Mutating a minibinder against a DinB family protein

A histidine stands midway along a helix of the target, a DinB family protein from Lacibacter, with a glutamate and a tyrosine on preceding turns and small or aliphatic side chains on the turns that follow. The binder, an 85-residue miniprotein, lays its second and third helices over this surface. Every structure and outcome here comes from computational prediction, and none has been tested at the bench.

Target sequence: MQQLTALLDQLTAEQYQQPSAYLSGSTIGQHTRHIIELYQCLLNGYDQQSVCYDDRKRDVRIETDILLAKDFLHDISCNISKENIDLQLTGTYDQTAKEQLHIATNYYRELLYNYEHSIHHMALIRVGIKEVSTAVVADDFGIASSTIRHREQCAQ

Starting binder sequence: GNLLEEADKMFDLVDKYIDKFPNYADILYEFMESMKRYRKLYKEDPEFSLAFEAYLREMVNDAAQILQAIAKANGIDYEFPTYPQ

The predicted pose of the binder on its target:
């Protein structure tokens, strides 16, 4: 979260929304929105012990409004330190499904998935940023070389 | 297709190209390690195997996207396969 916020601090609204040929026409804003929405889906489902990424709330403002995106990244960071609980992952994970599947998981497994998925989208942003901006990124941006993230406490 | 076979094909593609893009080897290595981790969890943890199958599918698609982006950034116009939804 902190590396992505630091990158967003270096971008103009135009660069954030600029289609990238390297990214097959997608934008830094679209990849940022994807990261945020998946994390929000997990956090919103925590109390109900149920997560469905197919049903995640979509908010197109996130891909165009850098300040909103940064606010959401900060909110995620502050709420991510939670106890591990059992969750149910639901969705229609096949081409022929007539009913939703219900898959046993837990918060820490979903958190790890979201973290690794976010790292992958940050790697895409790192490639695309060279096309649209002179922004400077850390050498380990989009790399999980320090993968064991210490549990951050946002309980102030 | 069989998801384990698709993942193995993506391993082979990343391994084939990692030395051709030395400035991006760290990114490609990260994707390989991520796919290896979820492939291992899928095989070794039958209680959560359906969840890890979904995660591995997304990781295979992410690897294809990153290979495509890196190739384009180096002037190579090649379309890498993606796993269909």
């Amino acid at each position: 979260m902190q590396q992505l916020t630091a990158l967003l601090d270096q971008l103009t609204a135009e660069q954030y929304q600029q289609p990238s040929a390297y990214l097959s026409g997608s934008t830094i804003g679209q990849h940022t929105r994807h990261i945020i929405e998946l994390y929000q889906c997990l956090l919103n489902g925590y109390d109900q012990q149920s997560v469905c990424y197919d049903d995640r709330k979509r908010d197109v403002r996130i891909e165009t409004d850098i300040l909103l995106a940064k606010d959401f990244l900060h909110d995620i960071s502050c709420n991510i330190s939670k106890e591990n609980i059992d969750l149910q992952l639901t969705g229609t994970y096949d081409q022929t499904a007539k009913e939703q599947l219900h898959i046993a998981t837990n918060y820490y497994r979903e958190l790890l998935y979201n973290y690794e998925h976010s790292i992958h989208h940050m790697a895409l942003i790192r490639v695309g940023i060279k096309e649209v901006s002179t922004a400077v990124v850390a050498d380990d941006f989009g790399i999980a070389s320090s993968t064991i993230r210490h549990r951050e406490q946002c309980a102030q | 297709g069989n998801l384990l076979e698709e993942a193995d094909k993506m391993f082979d593609l990343v391994d084939k190209y990692i030395d051709k893009f030395p400035n991006y080897a760290d990114i490609l290595y990260e994707f390989m390690e991520s796919m290896k981790r979820y492939r291992k969890l899928y095989k070794e943890d039958p209680e959560f195997s359906l969840a890890f199958e979904a995660y591995l599918r997304e990781m295979v698609n992410d690897a294809a996207q990153i290979l495509q982006a890196i190739a384009k950034a180096n002037g190579i116009d090649y379309e890498f396969p993606t796993y269909p939804q």

The histidine is the target's H120, the glutamate E116 and the tyrosine Y113. Mutations are always in the binder, and each variant is built on and compared with the baseline, the best design up to that point.

Variant 1. E30→Y makes a far poorer predicted binder. In the starting design, E30 on the binder's second helix rests against the target's A144 and hydrogen bonds to its backbone. With tyrosine there, the binder can no longer be placed reliably, so there are no new contacts to read. A rigid aromatic ring may be too bulky for a position so near the backbone of a target loop.

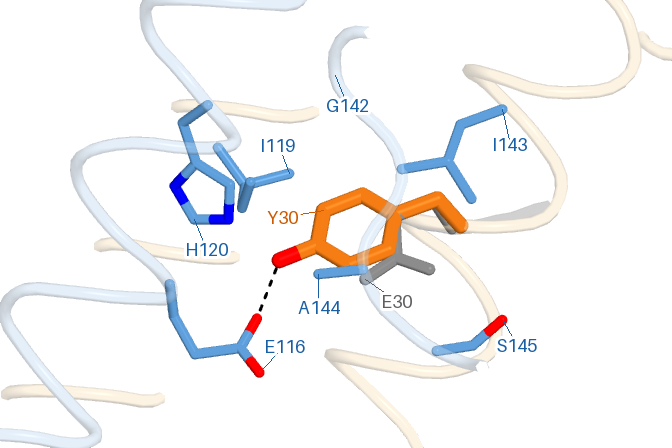
E30→Y near the target's I143 and A144, with the old side chain in gray, the new one in orange and target residues in blue. Here and below, any dashes link polar atoms that lie close in one sampled model; the discussion ignores those that don't recur across predictions.

Variant 2. D45→T with M59→Q leaves computed binding about level. Binder loop residue D45 only grazes the target's R109, and threonine makes no lasting contact. On the third helix, M59 lies against the target's Y113 and H120, whereas glutamine hydrogen bonds to H120. Elsewhere, binder E58 gains a hydrogen bond to target Y113, and binder D26 loses its salt bridge to target R126. These exchanges may roughly cancel, and neither mutation is kept.

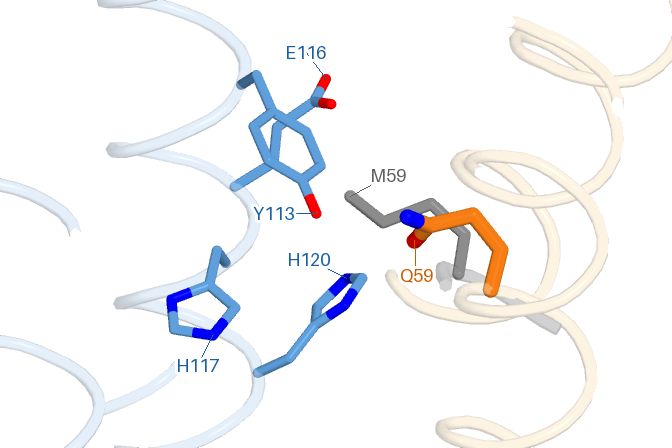
M59→Q beside the target's Y113, E116, H117 and H120.

Variant 3. With K72→E, the modelled interaction gets much weaker. K72, far along the binder's third helix, leans on the target's Y22 and hydrogen bonds to S24 in the same loop. The glutamate variant has no dependable placement. Lysine offers a long aliphatic stem and a hydrogen bond donor at its tip, and a shorter, negatively charged side chain probably replaces neither.

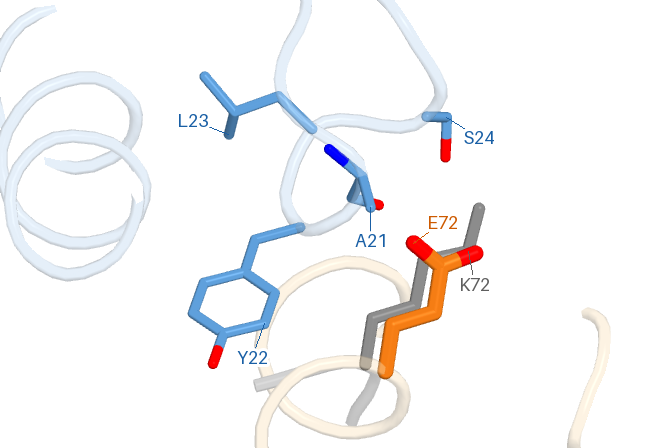
K72→E next to the target loop from A21 to S24.

Variant 4. Y38→L together with E58→I is inferior by the score. The binder's Y38 both touches the target's E116 and hydrogen bonds to it, while leucine keeps only the touch. Binder E58 brushes target Y113 and H117, and isoleucine settles against H117. Binder E30 also ends up near the like charge of E116, and binder F31, F48 and F52 each give up some packing. The missing hydroxyl is a plausible cause, but the paired mutations cannot be separated.

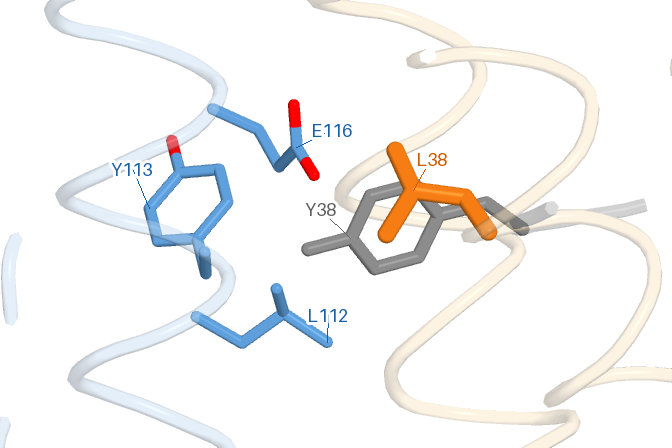
Y38→L with the target's L112, Y113 and E116.

Variant 5. E30→T sends computed binding up. Threonine keeps glutamate's contact with the target's A144, including the backbone hydrogen bond, and adds a hydrogen bond to the target's T147. The gain comes even though binder D26 loses its salt bridge to target R126 and binder I27 draws away from A123 and R126. Set beside the tyrosine variant, this suggests that the loop suits a compact polar side chain. T30 enters the baseline.

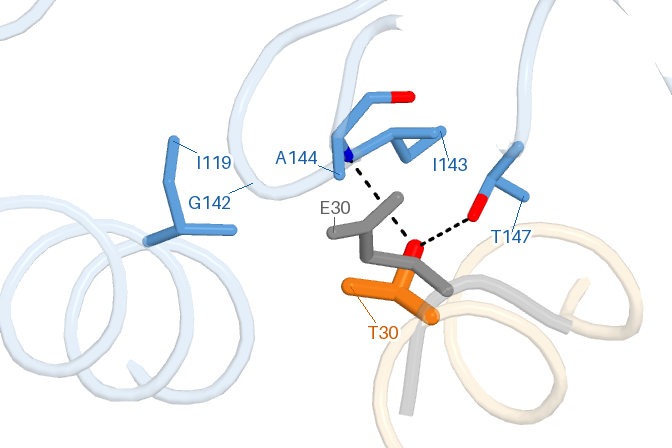
E30→T among the target's I143, A144 and T147.

Variant 6. M59→K is essentially tied with the baseline by the score. Lysine still lies against the target's H120 but gives up methionine's contact with Y113, and the binder's S34 loses a hydrogen bond to H120. The contacts do not explain why these losses cost so little. As with glutamine, position 59 seems to tolerate a flexible polar side chain without profiting from it. M59 stays.

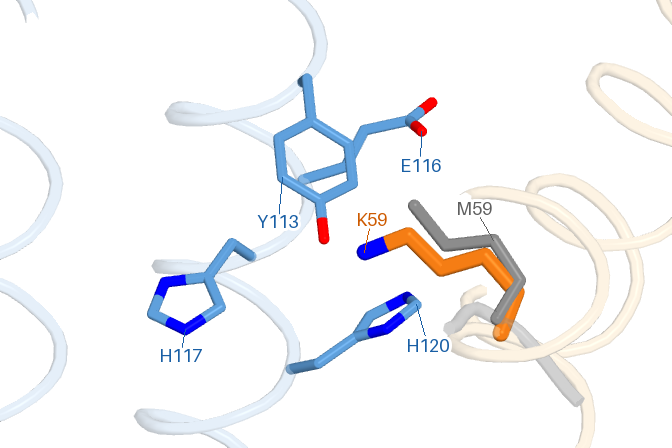
M59→K facing the target's Y113, H117 and H120.

Variant 7. Combining R37→Y and D62→N leaves the modelled interaction much as it was. The binder's R37 forms a salt bridge with the target's E116, and tyrosine trades this for packing against L112. At binder position 62, asparagine preserves both the hydrogen bond and the close contact that aspartate makes with target H120. In this combination at least, neither the salt bridge nor the charge at 62 appears essential. The baseline is unchanged.

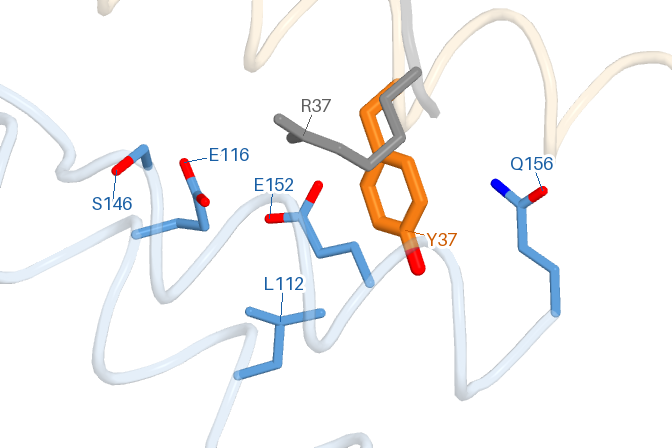
R37→Y near the target's L112 and E116.

Variant 8. V14→I makes no appreciable difference to computed binding. The position is on the binder's first helix, and neither valine nor isoleucine has a persistent contact with the target. One extra carbon away from the interface would be expected to matter little, and V14 remains.

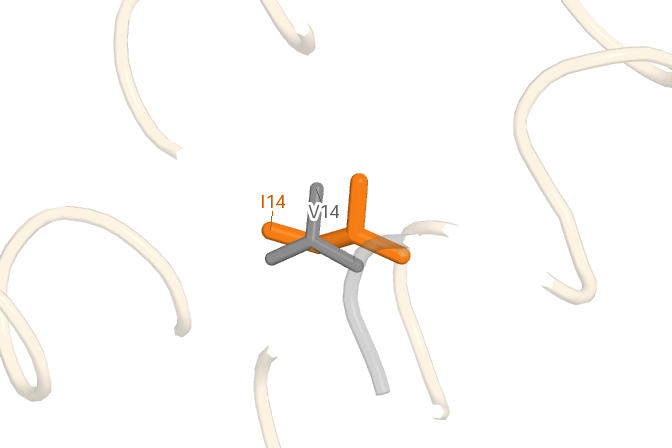
V14→I, with no target residue near enough to be drawn.

Variant 9. Y38→K plus E58→G is far inferior by the score. In the baseline, binder Y38 hydrogen bonds to the target's E116 and binder E58 rests on the target's Y113. The variant cannot be positioned with any certainty. Lysine could in principle pair with E116, but it lacks the ring, and glycine both removes a side chain and tends to destabilize a helix. Either may be responsible, since here, as in variant 4, positions 38 and 58 change together.

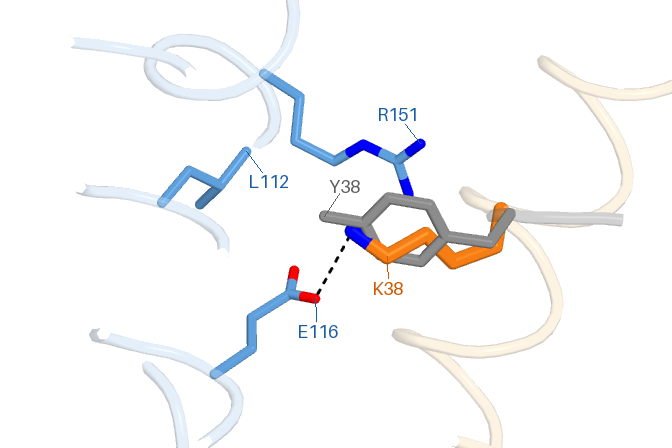
Y38→K with the target's L112, E116 and R151.

Variant 10. Under D26→K and E58→M, computed binding goes down sharply. The binder's D26 now sits against the target's I143 and R151 and forms a salt bridge with that arginine, while binder E58 touches target Y113. The mutated binder has no trustworthy position from which to take contacts. Lysine would put a positive charge beside R151, a likely source of repulsion, though methionine at 58 may share the blame.

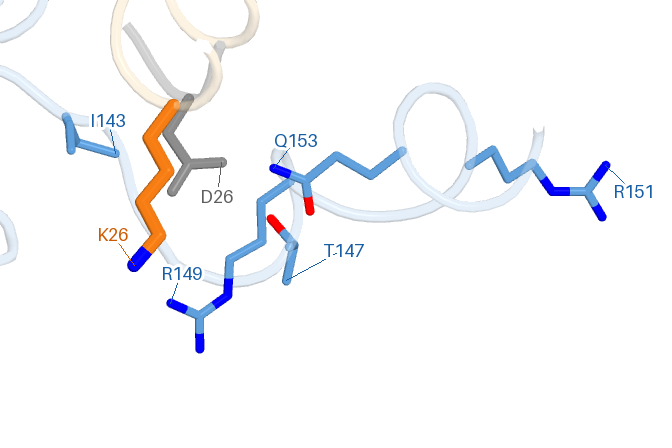
D26→K near the target's I143, R149 and R151.

Variant 11. S34→R gives a much weaker modelled interaction. The small S34, on the binder's second helix, hydrogen bonds to the target's H120. Arginine loses that bond and lies against E116 without forming a salt bridge. The surrounding interface shifts as well: binder E58 and Q65 gain hydrogen bonds to target Y113 and H120, but binder F31 leaves A123 and binder F48 leaves A104 and T105. Arginine is probably too long for this spot, however attractive the nearby negative charge looks.

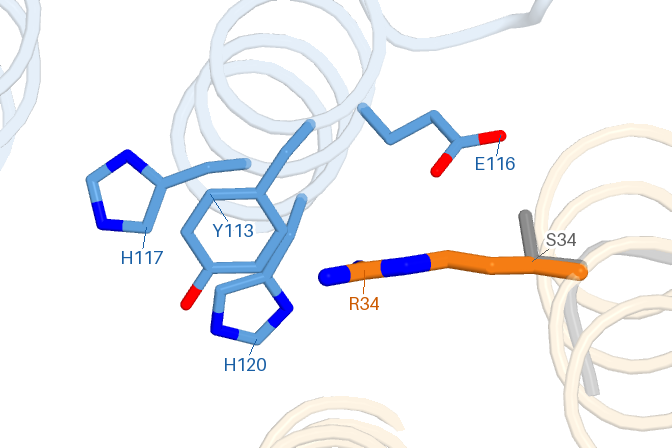
S34→R beside the target's E116 and H120.

Variant 12. A51→L yields a better predicted binder. Near the start of the binder's third helix, alanine hardly reaches the target's I103 and A104, whereas leucine fits against I103 and T105 on that strand. The larger hydrophobic side chain likely fills space that alanine leaves empty. Binder D62 also gains a hydrogen bond to target H117, binder F48 lets go of T105, and binder K72 now touches S24 without hydrogen bonding to it. L51 is carried forward alongside T30.

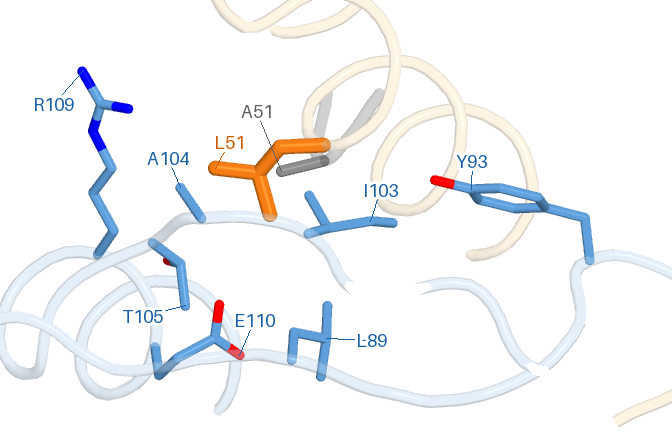
A51→L with the target's Y93, I103, A104 and T105.

Variant 13. S34→D with M59→F is superior by the score. Aspartate keeps serine's hydrogen bond to the target's H120 and also presses against that residue, although it brings a negative charge close to E116. Phenylalanine retains methionine's contacts with target Y113 and H120 and extends them to E116 and H117. Binder T30 loses a contact with target I143. A broad ring plausibly covers this patch better than the flexible methionine, glutamine or lysine, but neither mutation is tested alone, so the credit belongs to the pair. Both join the baseline.

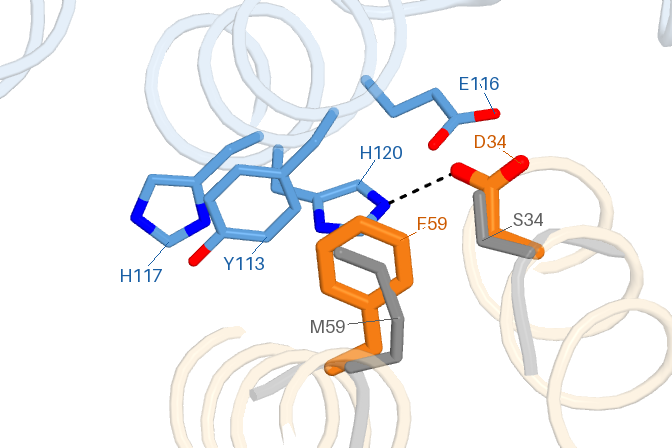
M59→F and S34→D around the target's Y113, E116, H117 and H120.

Variant 14. I27→M brings computed binding down. I27, early in the binder's second helix, sits against the target's A123 and I143. Methionine keeps both and reaches R126 too. Farther off, binder D62 loses its hydrogen bond to target H117, and binder Y55 shifts its packing from E110 to R109. The local contacts do not account for the decline, though the longer, more flexible side chain may seat the binder slightly differently.

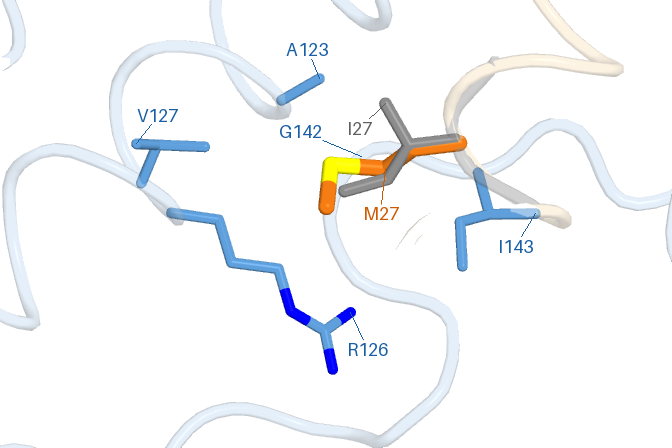
I27→M among the target's A123, R126 and I143.

Variant 15. I27→M combined with E33→G is a far poorer predicted binder. Methionine now touches the target's A123 and R126 but lacks isoleucine's contact with I143. Binder E33 only skims target H150, and glycine makes no lasting contact. Binder D34 comes up against E116, while binder F31, F52 and A54 part from target A123, R109 and Y93, respectively. The drop exceeds that of I27→M alone, which suggests that glycine adds a cost, perhaps by loosening the second helix.

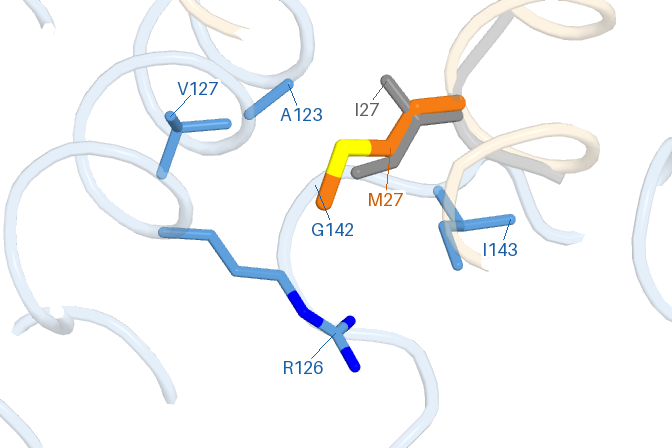
I27→M in the variant that also carries E33→G, with the target's A123, R126 and I143.

The best design overall is variant 13, which carries E30→T, S34→D, A51→L and M59→F. It is a far better predicted binder than the starting design, and its interface is modelled with confidence.

Final binder sequence: GNLLEEADKMFDLVDKYIDKFPNYADILYTFMEDMKRYRKLYKEDPEFSLLFEAYLREFVNDAAQILQAIAKANGIDYEFPTYPQ

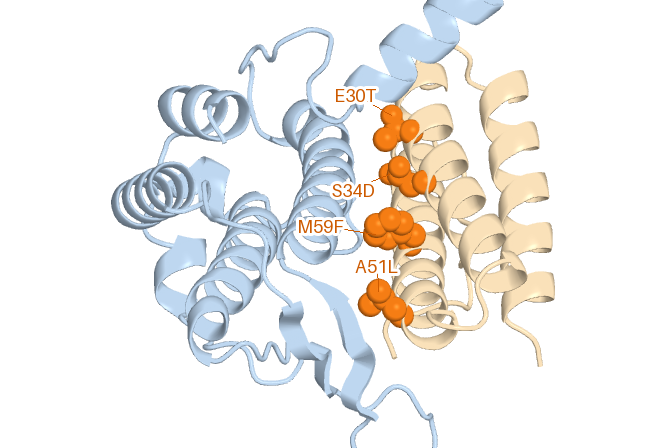
The whole final complex, with the target in pale blue, the binder in pale orange and the side chains that differ from the start as orange spheres.

For this target, the predictions favor a binder that surrounds H120 and the helix face running back to Y113. Short hydrogen bonding side chains at binder positions 34 and 62 meet H120, and the aromatic F59, favored in combination with D34, spans the patch. Binder Y38 offers a hydroxyl to target E116, and binder Y55 hydrogen bonds to target E110. Toward the edges, the predictions favor leucine at binder position 51 against target I103 and T105, a compact hydroxyl at 30 for A144 and T147, isoleucine at 27 against A123 and I143, and lysine at 72 along Y22 and S24.

They disfavor tyrosine at binder position 30, arginine at 34, methionine at 27 and glutamate at 72. On evidence from paired mutations only, they also argue against a positive charge at 26 near the target's R151, replacing Y38 and E58, and placing glycine within either contacting helix.